# Mutating a nanobody against EthD

The starting design is a nanobody modelled against EthD, a bacterial ethyl tert-butyl ether degradation protein.

Target sequence: MVKIVFCLRRNPAMSTEEFQDYWRNRHASLVAERAASLGILRYVQSHRLQTAAFDYMADERGCHVPPYDGVAELWFGSEKVLTRTKAPPEAALEATRDLIADEARFIDLQNSPIFVAVEHEIL

Starting nanobody: EVQLVESGGGLVQPGGSLRLSCAASGGPSFSKTLGWFRQAPGKEREFVAAINIGTGRAAYADSVKGRFTISADNSKNTAYLQMNSLKPEDTAVYYCAKIYLFGFIDWGQGTLVTVSS

Here is the predicted structure of the unmutated complex.
Amino acid sequence: MVKIVFCLRRNPAMSTEEFQDYWRNRHASLVAERAASLGILRYVQSHRLQTAAFDYMADERGCHVPPYDGVAELWFGSEKVLTRTKAPPEAALEATRDLIADEARFIDLQNSPIFVAVEHEIL
Amino acid sequence: EVQLVESGGGLVQPGGSLRLSCAASGGPSFSKTLGWFRQAPGKEREFVAAINIGTGRAAYADSVKGRFTISADNSKNTAYLQMNSLKPEDTAVYYCAKIYLFGFIDWGQGTLVTVSS
Repeated sequence: MVKIVFCLRRNPAMSTEEFQDYWRNRHASLVAERAASLGILRYVQSHRLQTAAFDYMADERGCHVPPYDGVAELWFGSEKVLTRTKAPPEAALEATRDLIADEARFIDLQNSPIFVAVEHEIL
Repeated sequence: EVQLVESGGGLVQPGGSLRLSCAASGGPSFSKTLGWFRQAPGKEREFVAAINIGTGRAAYADSVKGRFTISADNSKNTAYLQMNSLKPEDTAVYYCAKIYLFGFIDWGQGTLVTVSS
């Protein structure tokens, strides 16, 4: 099992609150409705907490890169699904088009890293 | 529906060169990535190289870095794979691929490349 990890920086035209609301209440529904056609088995949004009480974690470690506004995670059955799968059925193409268009509305795509990962459960 | 027209395969001696081409027509305009996979007898199909034909950004498998160069002509919706310093282990059927988000791939018919003395 593998996952896509999408590290989001918000569209700079949006406030943090607008970004979080759009992502959770508008974009999430689009993903959920289209998950089956794209082979997405699980979808999780991690929204960054903006509380100053957590700032020490980065400062104590010397982490100077600005944090992302959130992380989206999407699970797929295997790496094979992401590299050597079948031609896209029309539903998958339409779902892809819809998600790409919607992502551009609230994500600063040029500054948002995306990668594929495998999990190792340590605990 | 996408159509992928590939050409350029053949027989070449070790150390030789070949150039593959893949012209794509149809398919969604948001999908700009063309590339090649290859399949040797008895092995799984493996990634070789890909290029975003709009931006020119390319990616290569480690086994071909420095020997293969992928390029694009956006006006012709075409990708080219220049294969230099060919080795017997490069012998495979090379499949042009249109690569989509979420791992979907449209495949070409394949072209045989044989590297043999």

Residues are numbered sequentially along each chain, not by an antibody scheme. All structures and binding outcomes here are computed, and nothing has been measured.

The nanobody binds mainly through CDR3. Its F102 reaches the target's strand residues I4 and F76 and helical L38. Its Y100, L101 and F104, with F30 from CDR1, cover the target's largely helical stretch from P88 to I100, while I105 makes backbone hydrogen bonds with target loop residues K86 and A87.

Each mutant is made from the current lead, initially this design, and compared with it.

## D106L

D106L is predicted to weaken binding and is dropped. The CDR3 aspartate only grazes target A87 and P88, yet with leucine no reliable pose emerges. Such faint contacts do not explain the loss.

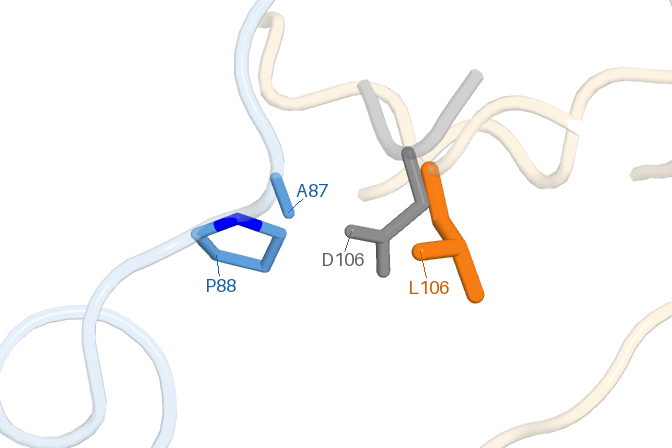
D106L beside target A87 and P88, with the old side chain gray, the new one orange and target residues blue. These views use one predicted model apiece and draw its polar contacts as dashes; a bond that most other predictions lack is treated as absent in the text.

## F102Y

F102Y is predicted to strengthen binding and becomes the current lead. The ring keeps its contacts with target I4, L38 and F76 and adds T96. Tyrosine may suit a site that is mostly hydrophobic but includes polar groups.

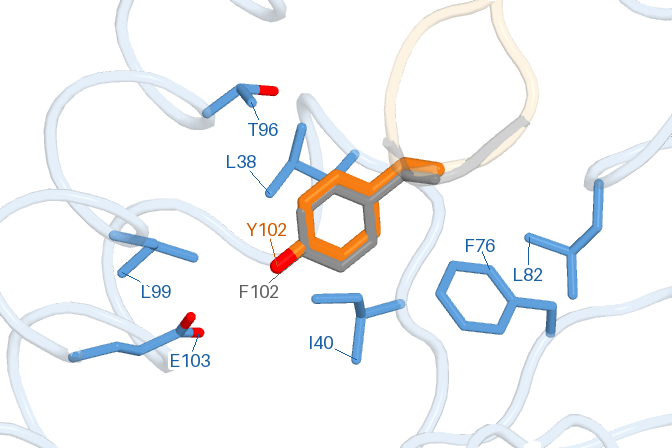
F102Y among target L38, F76, T96 and E103.

## Y102F/I105K

Y102F/I105K leaves predicted binding about level, so the lead stays. F102 gives up target T96, while K105 keeps the backbone pairing and adds a hydrogen bond to the backbone of target R84. The binder's F104 and W107 also gain loop contacts, so gains and losses may cancel.

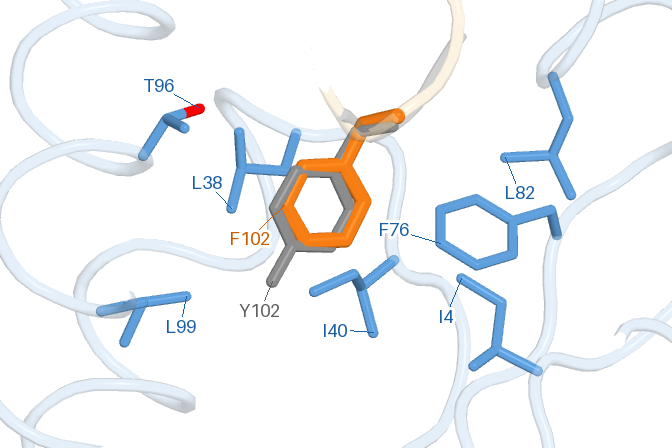
Y102F near target I4, L38, F76 and T96.

## L101P/F104L

Binding is predicted to strengthen with L101P/F104L, and both mutations are carried forward. Proline touches target T96 and I100, as leucine did, and may stiffen CDR3. L104 keeps target P88 and A92, trading L38, T85 and P89 for R84 and L93.

Nearby, the binder's Y102 leaves target F76, gains L99 and hydrogen-bonds to E103, while its I105 loses the backbone bond to target K86. The loop seems to resettle, and neither mutation can be credited alone.

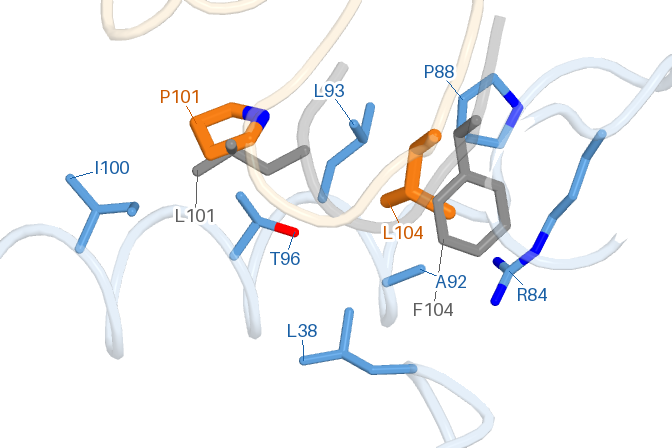
L101P and F104L with target P88, A92, L93, T96 and I100.

## F30Y/Y102K

F30Y/Y102K is predicted to weaken binding sharply and is discarded. No dependable pose replaces the lead's, where F30 rests on target T96 and R97. Lysine could in principle pair with target E103, but putting a charge where a ring met target L38 and L99 is probably costly.

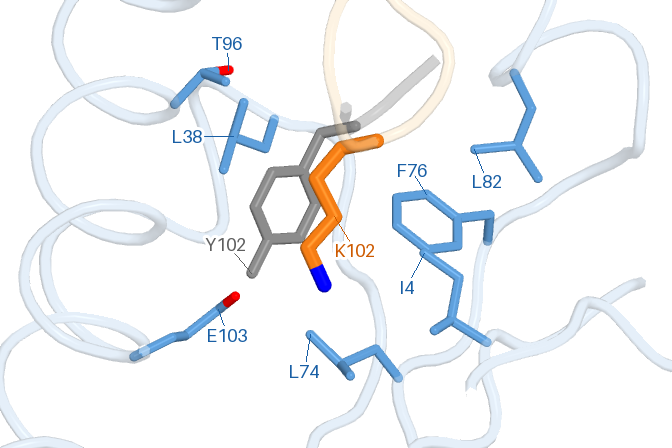
Y102K laid onto the lead's pose, near target L38, T96 and E103.

## F30I/L104F

The model predicts weaker binding for F30I/L104F, so the lead is unchanged. I30 keeps target T96 and R97 and adds I100, while F104 swaps target L93 for P89. New backbone hydrogen bonds form, but the binder's Y102 loses its bond to target E103. Either mutation could be responsible.

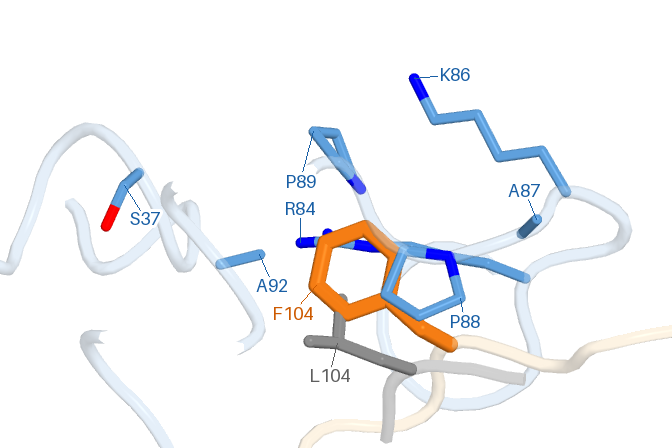
L104F beside target R84, P88, P89 and A92.

## Y102V/I105F

With Y102V/I105F, predicted binding weakens greatly, and the mutant is set aside without a credible pose. Valine is probably too short to span target L38, T96 and L99, and it cannot hydrogen-bond to E103. Phenylalanine also adds bulk where I105 touched target T83.

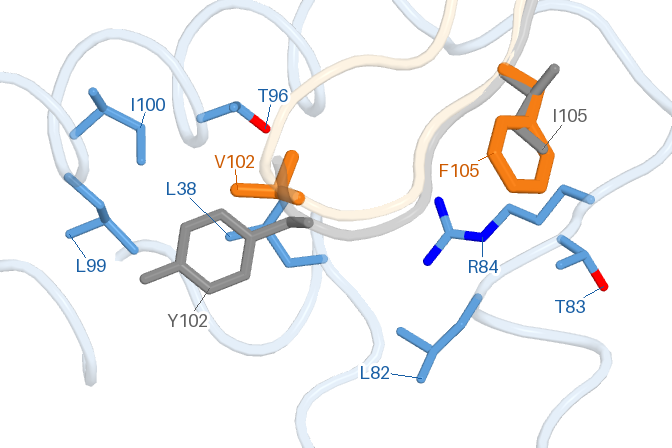
Y102V and I105F overlaid on the lead's pose, with target L38, T83, T96 and L99.

## Y102F

Y102F alone makes little difference to predicted binding, and tyrosine stays. The ring still meets target L38, T96 and L99 without the hydrogen bond to E103. Although tyrosine helped in the starting design, the ring appears to matter more than the hydroxyl in this lead.

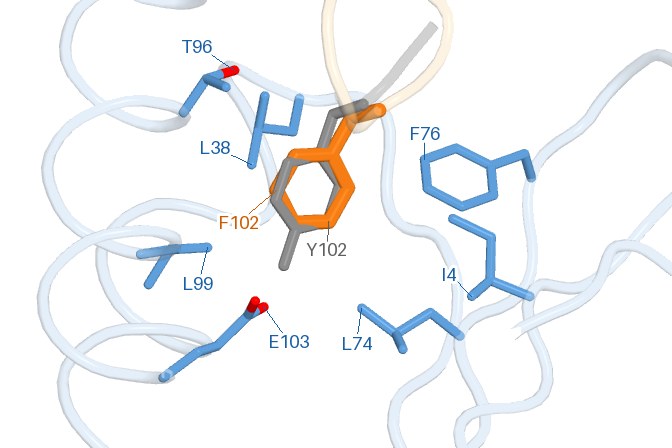
Y102F among target L38, T96, L99 and E103.

## F30L/I105L

F30L/I105L is predicted to weaken binding severely and is not kept. Both positions stay hydrophobic, but the complex can no longer be placed with confidence. The old contacts, F30 on target T96 and R97 and I105 on target T83, do not explain so large an effect.

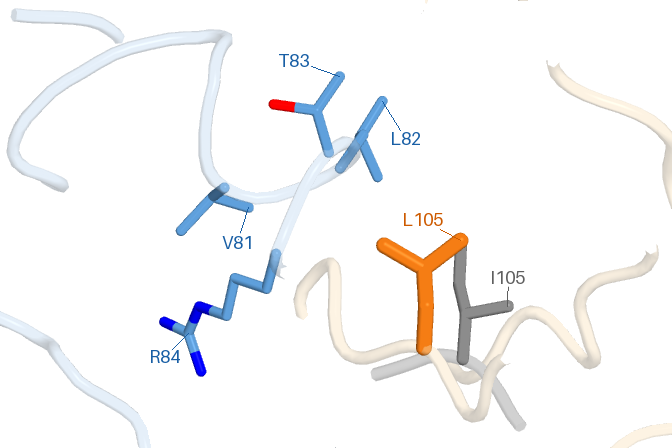
I105L next to target V81, L82, T83 and R84.

## F30M/P101G

Much weaker binding is predicted for F30M/P101G, which is rejected and has no trustworthy pose. Methionine replaces a rigid ring on target T96 and R97 with a flexible chain. Glycine removes the side chain touching target T96 and I100 and may loosen CDR3.

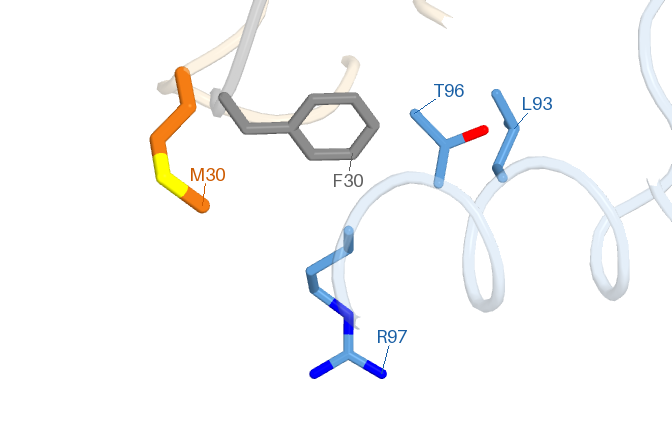
F30M placed on the lead's pose, near target L93, T96 and R97.

## F30P/Y102G

F30P/Y102G also brings a steep fall in predicted binding, so the lead holds. No convincing pose is found. Glycine would leave the space beside target L38 and L99 empty, and proline may distort CDR1 where it meets target T96 and R97.

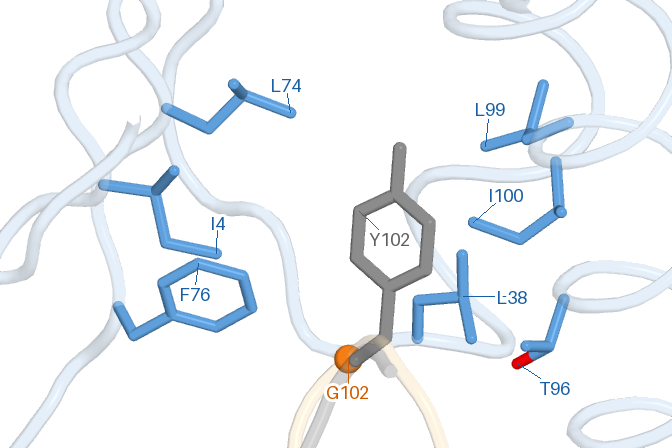
Y102G laid onto the lead's pose, with target L38, T96 and L99.

## P28I/P101Y

P28I/P101Y is predicted to weaken binding greatly and is dropped, again with an uncertain pose. It removes the CDR1 proline that touches target L93 and the CDR3 proline on target T96 and I100. Leucine fitted at 101 earlier, so tyrosine may be too bulky there, though its effect is not isolated.

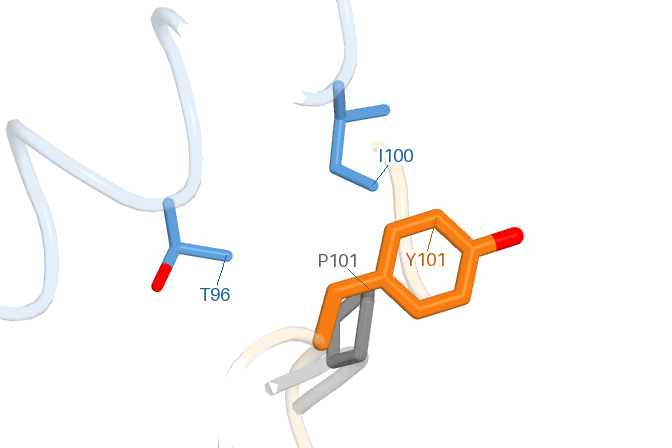
P101Y overlaid on the lead's pose, beside target T96 and I100.

## Y100V/I105Q

Predicted binding is far weaker with Y100V/I105Q, and neither mutation is kept. There is no reliable pose to inspect. Valine probably covers less of target P88 and L93 than tyrosine does, and glutamine replaces a hydrophobic contact with target T83.

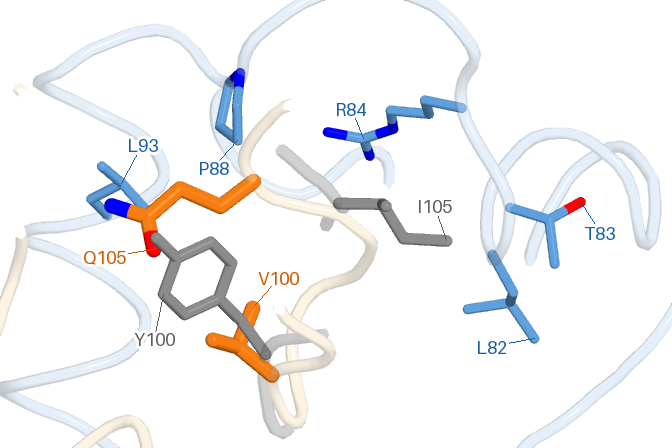
Y100V and I105Q placed on the lead's pose, with target T83, P88 and L93.

## P28Y/G103F

P28Y/G103F is predicted to strengthen binding and takes over as the current lead. G103 only brushed the target's loop from V81 to R84, whereas F103 packs against V81 and strand residues V2, I4, F76 and V116. The ring appears to fill a hydrophobic pocket that glycine left vacant. In CDR1, Y28 keeps target L93 and adds packing and a hydrogen bond with E90.

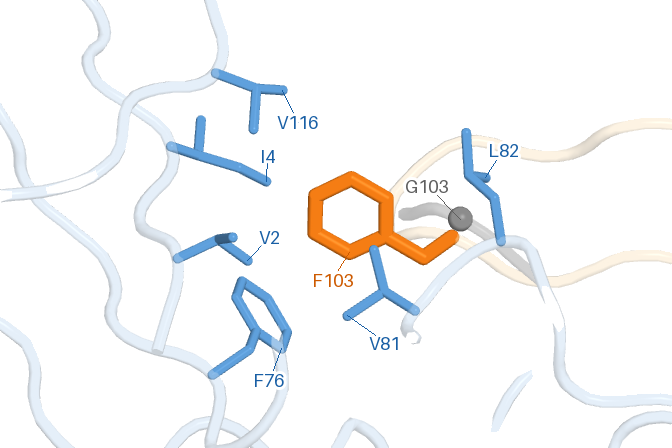
G103F among target V2, I4, F76, V81 and V116.

## Y28P/Y102F

Y28P/Y102F is predicted to bind about as well as the lead, which remains in place. P28 gives up target E90, and F102 loses target I4 and the hydrogen bond to E103. Since Y102F alone was neutral in the previous lead, this points to F103 as the main source of the preceding gain.

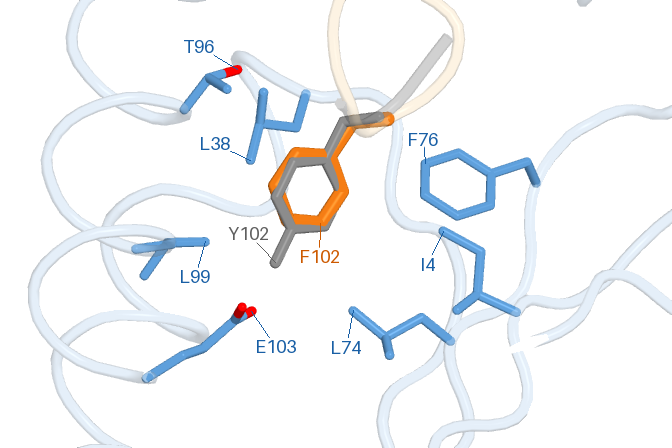
Y102F near target I4, L38, T96 and E103.

## L104V

L104V is predicted to weaken binding, so leucine stays. Valine touches the same target residues, P88, A92 and L93, but the shorter side chain may fit them less snugly. The binder's Y28 also loses its packing against target E90.

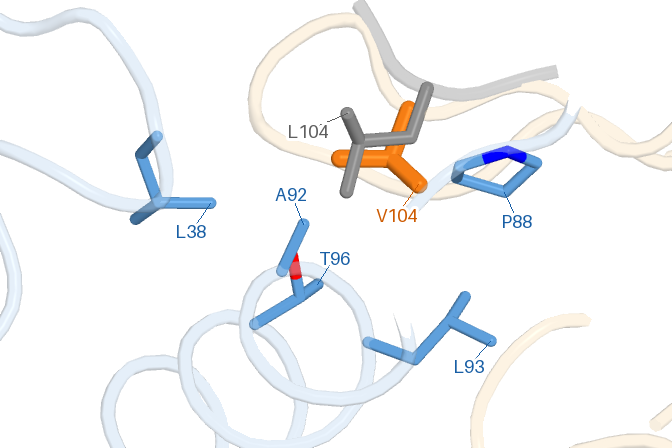
L104V beside target P88, A92 and L93.

## Y28W/F103P

A large loss of binding is predicted for Y28W/F103P, and it is discarded. W28 spreads onto target E94 and R97 but loses the hydrogen bond to E90. P103 retains target F76 and V81 while losing V2, I4 and V116. The partly emptied pocket is the likelier cause, though the mutations are not separated.

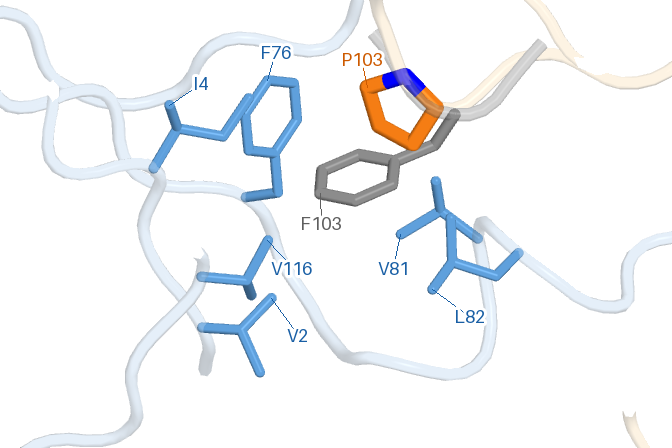
F103P with target V2, I4, F76, V81 and V116.

## Y100R/P101T

Y100R/P101T is predicted to weaken binding drastically, leaving the lead unchanged. No firm pose is obtained. Arginine brings a charge to where tyrosine lay on target L93, and threonine puts a polar group by target I100. Both plausibly suit this hydrophobic helix face poorly.

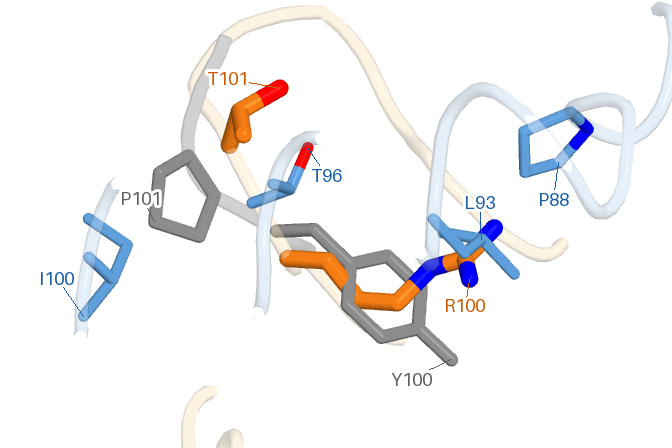
Y100R and P101T laid onto the lead's pose, with target L93, T96 and I100.

## The final design

The best design overall carries P28Y, L101P, F102Y, G103F and F104L. It is predicted to bind far more strongly than the start, with moderate confidence in the modelled interface.

Final nanobody: EVQLVESGGGLVQPGGSLRLSCAASGGYSFSKTLGWFRQAPGKEREFVAAINIGTGRAAYADSVKGRFTISADNSKNTAYLQMNSLKPEDTAVYYCAKIYPYFLIDWGQGTLVTVSS

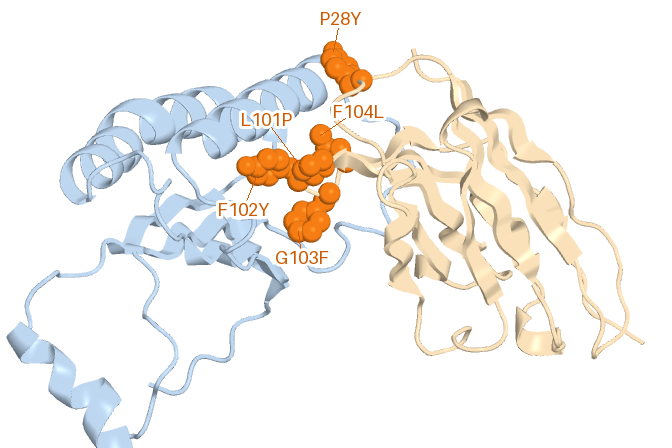
The final complex, with the target pale blue, the binder pale orange and the side chains that differ from the start as orange spheres.

## What EthD wants from a binder

The predictions favor a hydrophobic CDR3 centered on two aromatic rings. Phenylalanine at binder position 103 fills the target's pocket of V2, I4, F76, V81 and V116. Tyrosine or phenylalanine at 102 covers target L38, T96 and L99, with the hydrogen bond to E103 apparently optional. At 104, leucine is preferred to valine against target P88, A92 and L93.

Along the target's helix, the predictions support keeping the binder's F30, Y100 and P101, although these were only ever changed in pairs. Position 28 accepts tyrosine or proline. At the rim, the binder's E44 forms a salt bridge with target K80, and its R45 and W107 rest on target T85. Its E1 lies near the like-charged target E90, a possible repulsion left untested.

The predictions argue against small or charged residues at 102, proline at 103, and threonine, glycine or tyrosine at 101, all on the evidence of double mutants. They also disfavor leucine in place of the binder's D106, even though that aspartate makes little contact.